Client: One lysine on my target, the Pasteurellaceae protein annotated as bacteriophage lambda NinG, hydrogen-bonds to the backbone of three residues in my minibinder.

Target sequence: MLNKVRSKKCKICENEFTPRNSLQKCCSMECALIFAKQSKAEAEQKANNKRKKAFKEENKTLNALTQEAQAAVNKYIRLRDEGKTCISCGVPLVREGFGGGFDAGHYRSRGSAPHLRFYTLNIAGQCKRCNRYFGGNYQQFRLGLIERLGVEKVEAIEKDQRARHYSKEDLRRIKQIFNKKCKLLEKRKGLF

Starting binder: MSSEEEKKKFREEQKEKAKEIAKKEGYPGPIDYLLSLDEEEFEEFEDALGEAFDEILNDEIRR

Predicted starting complex, target first:
Amino acid sequence: MLNKVRSKKCKICENEFTPRNSLQKCCSMECALIFAKQSKAEAEQKANNKRKKAFKEENKTLNALTQEAQAAVNKYIRLRDEGKTCISCGVPLVREGFGGGFDAGHYRSRGSAPHLRFYTLNIAGQCKRCNRYFGGNYQQFRLGLIERLGVEKVEAIEKDQRARHYSKEDLRRIKQIFNKKCKLLEKRKGLF
Amino acid sequence: MSSEEEKKKFREEQKEKAKEIAKKEGYPGPIDYLLSLDEEEFEEFEDALGEAFDEILNDEIRR
């Protein structure tokens, strides 16, 4: 019994043809040459685009990488704290489309405690009014953190004087790991 | 031992285990190992560690 090959659409002219084998993509040598030229051009463009992206990534500044890592951590905090209350004033925290309807507020600021800027116990969901208008509302922030973490952990945050300098590779690792945590949390929340 | 002391002991044990796993697998540290995991493996690892997972990350981030 001979195997029959089904009719196929030519990749170039879209005419139906009977291929000689399952790998044949074009109806004629003319179309095959056009397809090969297009495929080569696409592959070259794809390789060039990949090289351009790698060069950009390698040459990102320390500040740019810090902001990217911070954005990943802040997104994670917003996902973690959605459905909770503002750490400082107690209003419900609800998602409001892209960027969220509330902030990832820092108890010890990124300026005064840069070594804690990615520390998830130093960061909590906070309404935009408390974070932006009331200067972070730090007295009430502390009380909220004590309620969630206990006074011992909050005092440990306050006493933490470790020097920590993040290399470019450290910042890339932080961004990547929090992106993975966000993806997992989004999956569990049914967001994709 | 109190319930909080038991939880702390468990978290410290898991932190040490994570460091040993990374060393055994040839990674510089726990974060590098965790990044090597695919989505399913990463989920299983987080489920097994619970709160200790976040403590491992925070310790490495602050170190």

Consultant: That is Lys180, which meets binder residues 34, 35 and 37 where helix 2 ends. Positions up to 63 in this discussion are the binder's, and higher ones are the target's. All structures and binding effects here are computed, not measured.

Client: Ile31 rests on Arg173, and Leu35 on Arg173, Gln176 and Ile177. Glu43 and Glu46 touch Leu184 and pair with Lys187 and Lys181, respectively. Which way does predicted affinity move with I31K, L35K, E43Y and E46R?

Consultant: Sharply downward, with no reliable pose. Adding three positive charges against a basic surface probably causes repulsion, though no single change can be blamed.

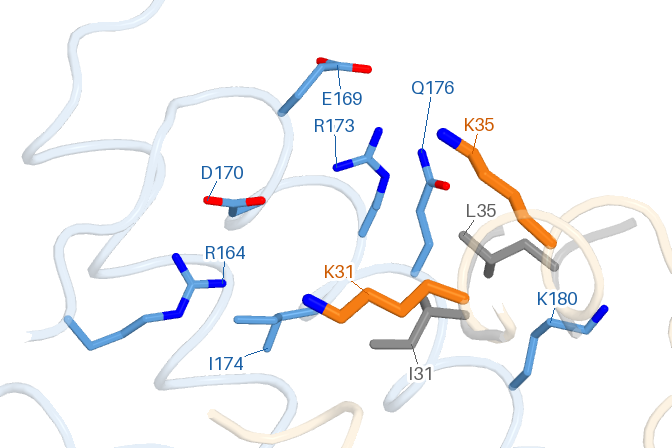
L35K and I31K overlaid on the earlier pose near Arg173, Gln176 and Lys180, with old side chains gray, new ones orange and target residues blue. These views use one predicted model apiece and draw its polar contacts as dashes; the text counts only contacts that most of the models share.

Client: In what direction, if any, would L35F alone, at that same leucine, move modelled binding?

Consultant: Far downward. Phe35 keeps Arg173 and Gln176 but loses Ile177, and Leu34 loses its bond to Lys180. The ring seems to fit poorly and disturb its neighbours.

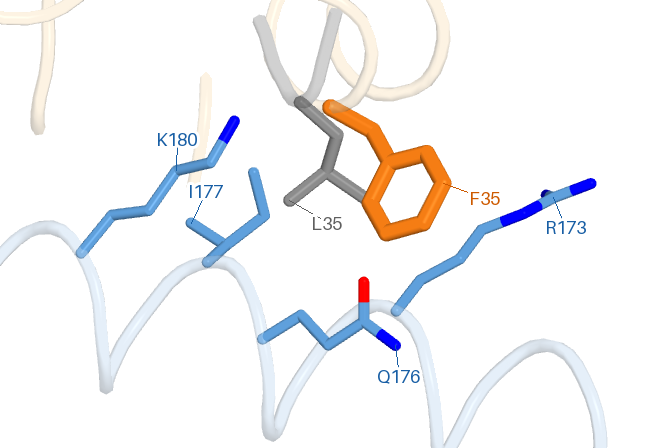
L35F beside Arg173, Gln176, Ile177 and Lys180.

Client: Leu37, in a loop, bonds to Lys180 through its backbone. Does L37Y weaken or strengthen the predicted grip?

Consultant: It weakens it. Tyr37 keeps that bond, but Leu34 loses its own and Phe42 leaves Leu184. Despite gains elsewhere, the larger side chain may unsettle the turn.

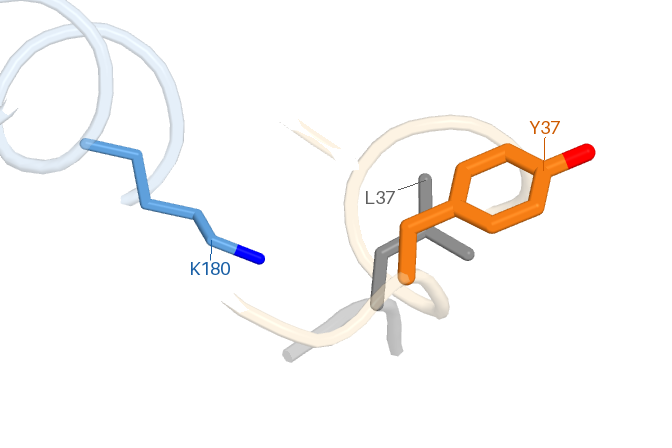
L37Y with the target's Lys180.

Client: Ile21, in helix 1, has no steady target contact. How does I21L fare against the baseline?

Consultant: Better in the predictions, so it becomes the baseline. Leu21 makes no steady contact either, though Glu46 gains a salt bridge to Arg188. Leucine may suit the binder's helix better; the contacts don't settle it.

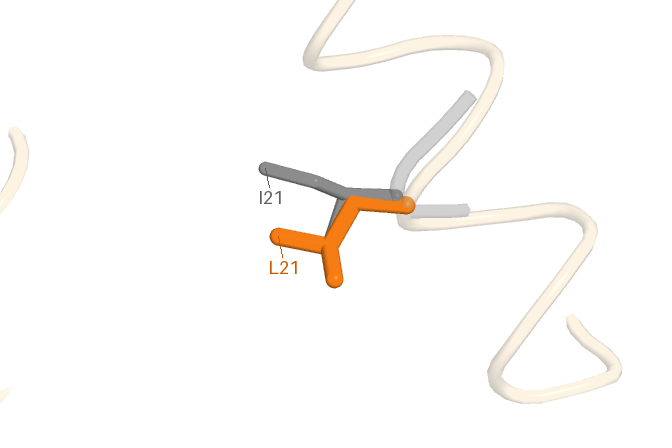
I21L, with no target residue near enough to draw.

Client: Asn58 touches Tyr119 and hydrogen-bonds to Thr120. Arg62 lies against Leu116 and Tyr119 and pairs with Asp160. Where does computed affinity go with N58D and R62K?

Consultant: Steeply down. Asp58 loses the bond to Thr120's backbone, while Lys62 keeps Asp160 but leaves Leu116. Lysine may lack the broad face that arginine lays on this loop, but the two effects aren't separated.

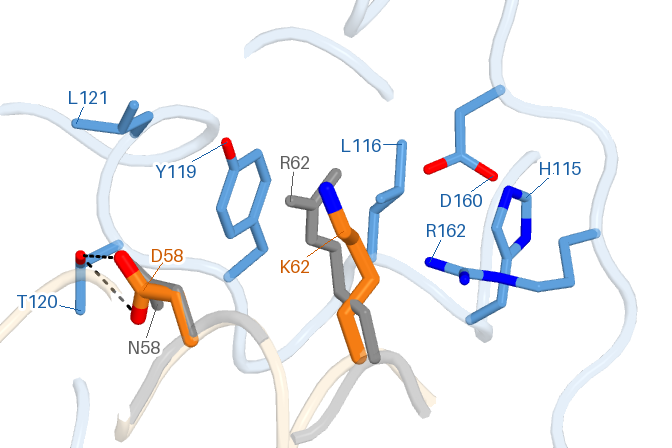
R62K and N58D near Leu116, Tyr119, Thr120 and Asp160.

Client: Glu39 only grazes Lys183 and Lys187, and Asp54 pairs with Lys181. Would E39Y with D54Q move predicted binding?

Consultant: Yes, far downward, leaving no dependable pose. Removing two acids plausibly lessens attraction to this basic face.

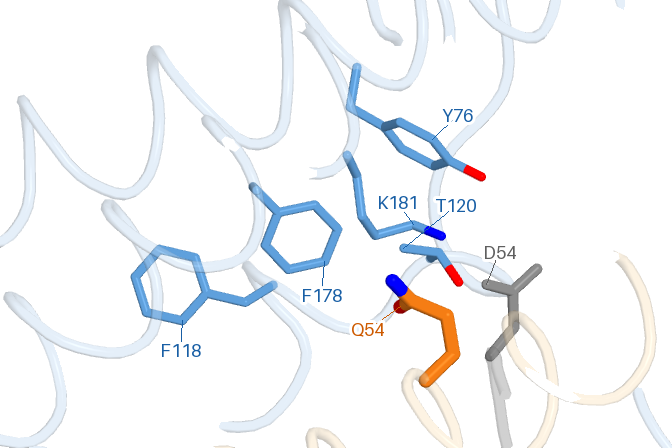
D54Q overlaid on the earlier pose near Tyr76, Thr120 and Lys181.

Client: Phe42 nestles against Ile177, Lys180, Lys181 and Leu184. Does F42E loosen or tighten the modelled grip?

Consultant: It loosens it greatly. Glu42 forms a salt bridge with Lys180 but gives up Ile177 and Lys181, and the backbones of Leu34 and Leu35 lose Lys180. A charge pair apparently cannot replace a ring lying on isoleucine and the greasy stems of lysines.

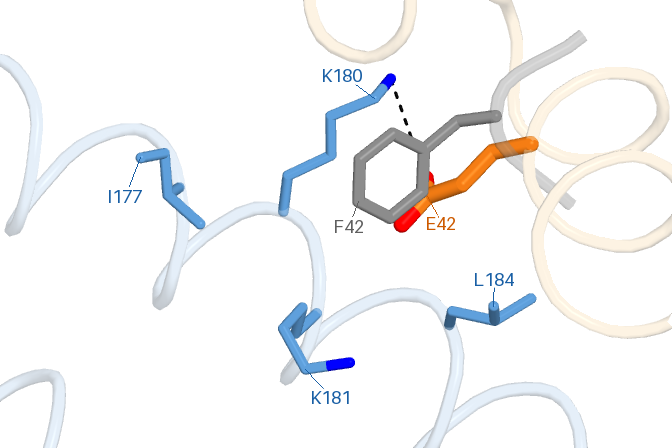
F42E among Ile177, Lys180, Lys181 and Leu184.

Client: Lys8 has no steady target contact, and Leu57 touches Ile177 and Lys181. How does the variant with K8E and L57I compare?

Consultant: It is predicted to fare better, and both changes carry forward. Ile57 keeps those contacts and adds Phe178, while Glu8 makes no steady contact. Snugger packing or a more negative binder could explain it.

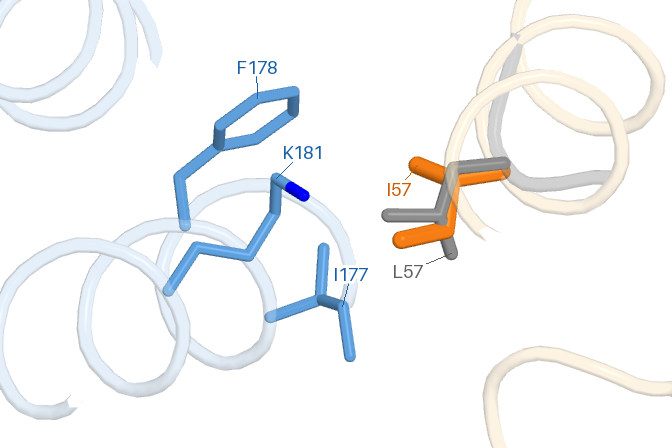
L57I beside Ile177, Phe178 and Lys181.

Client: Leu35 now touches Arg173, Gln176, Ile177 and Lys180. Arg62 lies along His115, Leu116 and Tyr119, pairs with Asp160 and bonds to the backbones of His115 and Arg162. Which way does expected affinity move with L35Y and R62M?

Consultant: Sharply downward. Tyr35 gains a hydrogen bond to Gln176 but loses Ile177, as phenylalanine does. Met62 preserves the packing without the polar bonds. Either loss could matter.

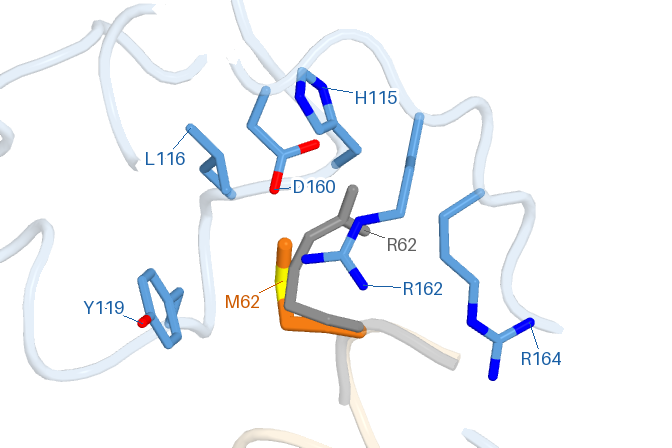
R62M near His115, Leu116, Tyr119, Asp160 and Arg162.

Client: Lys7 has no steady contact. Glu46 touches Leu184 and pairs with Lys181 and Arg188, Asn58 still engages Tyr119 and Thr120, and Glu60's backbone bonds to Arg164. In what direction would K7R, E46V, N58D and E60D move computed binding?

Consultant: Upward, and all four join the baseline. Val46 rests on Lys181 and Leu184, and Asp58 bonds to Thr120 and the backbones of Thr120 and Leu121. Arg7 and Asp60 make no steady contact. Elsewhere, Glu8 pairs with Lys153 and Glu39 with Lys187, while Asp54 leaves Lys181. The credit can't be divided, but aspartate is tolerated at 58 here, which casts suspicion on R62K in the earlier pair.

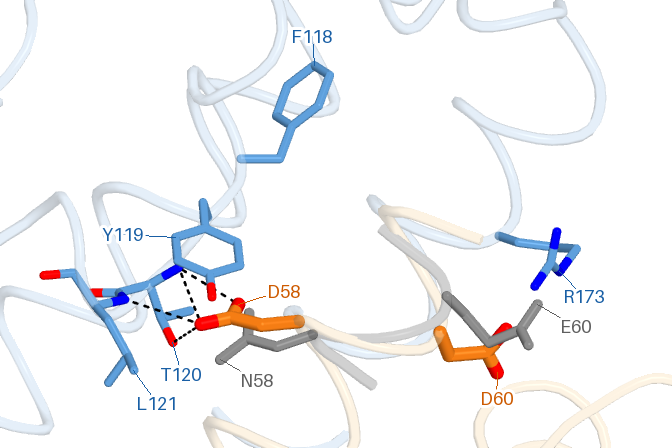
N58D and E60D with Tyr119, Thr120, Leu121 and Arg173.

Client: Asp32 forms a salt bridge with Arg173. Does D32K weaken or strengthen the predicted hold?

Consultant: It weakens it greatly. Lys32 puts a positive charge beside Arg173, the pose shifts, and Leu35 loses its bond to Lys180. Trading attraction for repulsion is the likely cause.

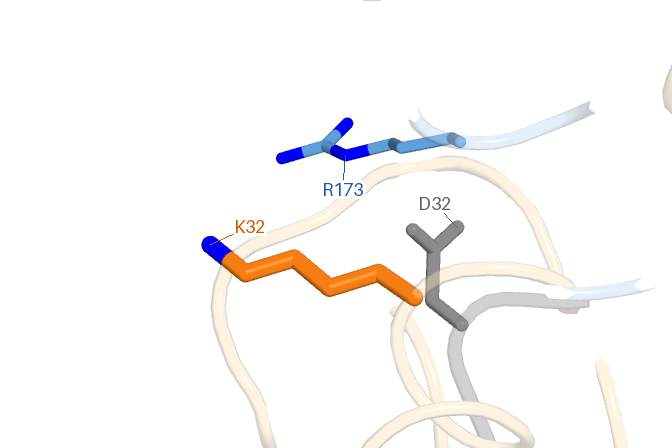
D32K beside the target's Arg173.

Client: Asp32 pairs with Arg173, and Leu37's backbone holds Lys180. How does D32P with L37I fare?

Consultant: Far worse in the predictions, with no trustworthy pose. Proline removes the acid and may distort helix 2, while isoleucine's branching near the backbone might strain the turn.

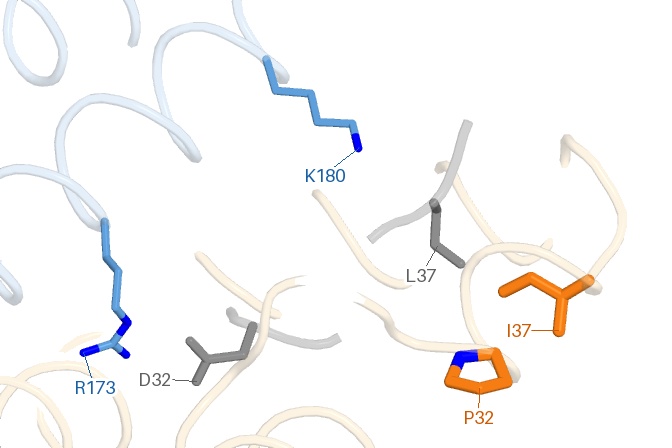
L37I and D32P overlaid on the earlier pose near Arg173 and Lys180.

Client: Besides Leu37's bond to Lys180, Phe53 sits against Tyr76 and Lys181. Where does modelled affinity go with L37E and F53S?

Consultant: A long way down. Glu37 hardly reaches Lys180, and Leu34 loses both Lys180 and Ile177. Ser53 hydrogen-bonds to Lys181 but leaves Tyr76. Losing two hydrophobic side chains probably loosens both turn and interface.

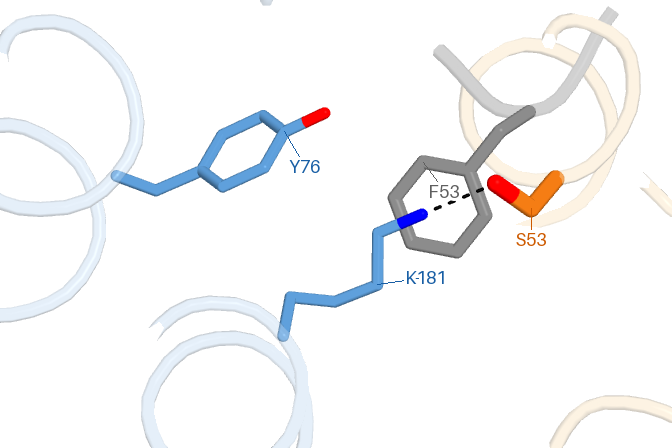
F53S with Tyr76 and Lys181.

Client: Arg11 lies near Lys153 and Arg63 near Arg173, both like-charge pairs. Glu43 touches Leu184 and pairs with Arg188. Asp54 now contacts Tyr76 and Thr120 and pairs with Arg80. Would R11H, E43I, D54S and R63M move predicted binding?

Consultant: Yes, strongly downward. His11 and Met63 have no steady contacts, Ile43 keeps only Leu184, and Ser54 just bonds to Thr120. The lost salt bridges probably outweigh any relief from repulsion.

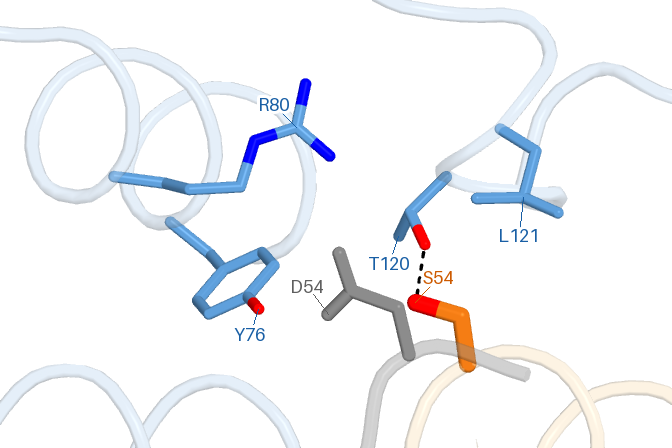
D54S near Tyr76, Arg80, Thr120 and Leu121.

Client: Arg11 is near Lys153, Asp32 pairs with Arg173, and Glu55 touches Leu121 and pairs with Lys153. Ile61 sits among Phe118, Tyr166, Ile174 and Phe178. Do R11E, D32W, E55M and I61Q loosen or tighten the computed grip?

Consultant: They loosen it greatly, and no convincing pose emerges. Two salt-bridging acids go and a polar amide replaces a pocket-filling isoleucine; any of these could be responsible.

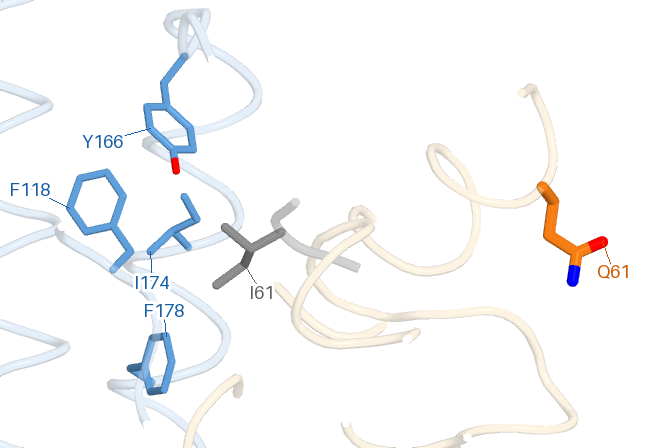
I61Q overlaid on the earlier pose among Phe118, Tyr166, Ile174 and Phe178.

Client: Which design is best overall?

Consultant: The one carrying K7R, K8E, I21L, E46V, L57I, N58D and E60D. Its predicted binding is far better than the starting design's, with a confidently modelled interface.

Final binder: MSSEEEREKFREEQKEKAKELAKKEGYPGPIDYLLSLDEEEFEEFVDALGEAFDEIIDDDIRR

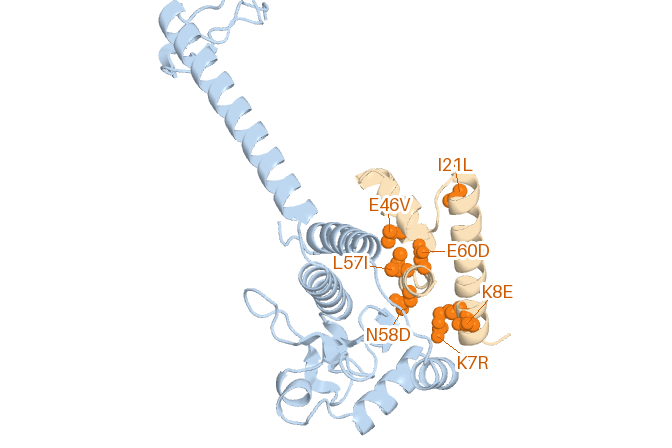
The final complex, with the target pale blue, the binder pale orange and side chains that differ from the start as orange spheres.

Client: What does this target want from a binder?

Consultant: The predictions favor a hydrophobic centre ringed by acids. Leu35, Phe42 and Ile57 cover the target's Ile177, Phe53 meets Tyr76, Val46 rests on Leu184, and Ile61 fills the pocket by Phe118 and Phe178. Around them, Asp32 faces Arg173, Glu43 faces Arg188, Asp54 faces Arg80, and Asp58 bonds to the Thr120 loop. Arg62 supplies a positive partner for Asp160, and Leu37 suits the turn that presents backbone to Lys180.

Single changes argue against rings at 35 or 37, an acid at 42 and a positive charge at 32. Combined changes suggest, less firmly, that you should also avoid removing the acids at 43 and 54, replacing Arg62, or putting polar side chains at 53 and 61.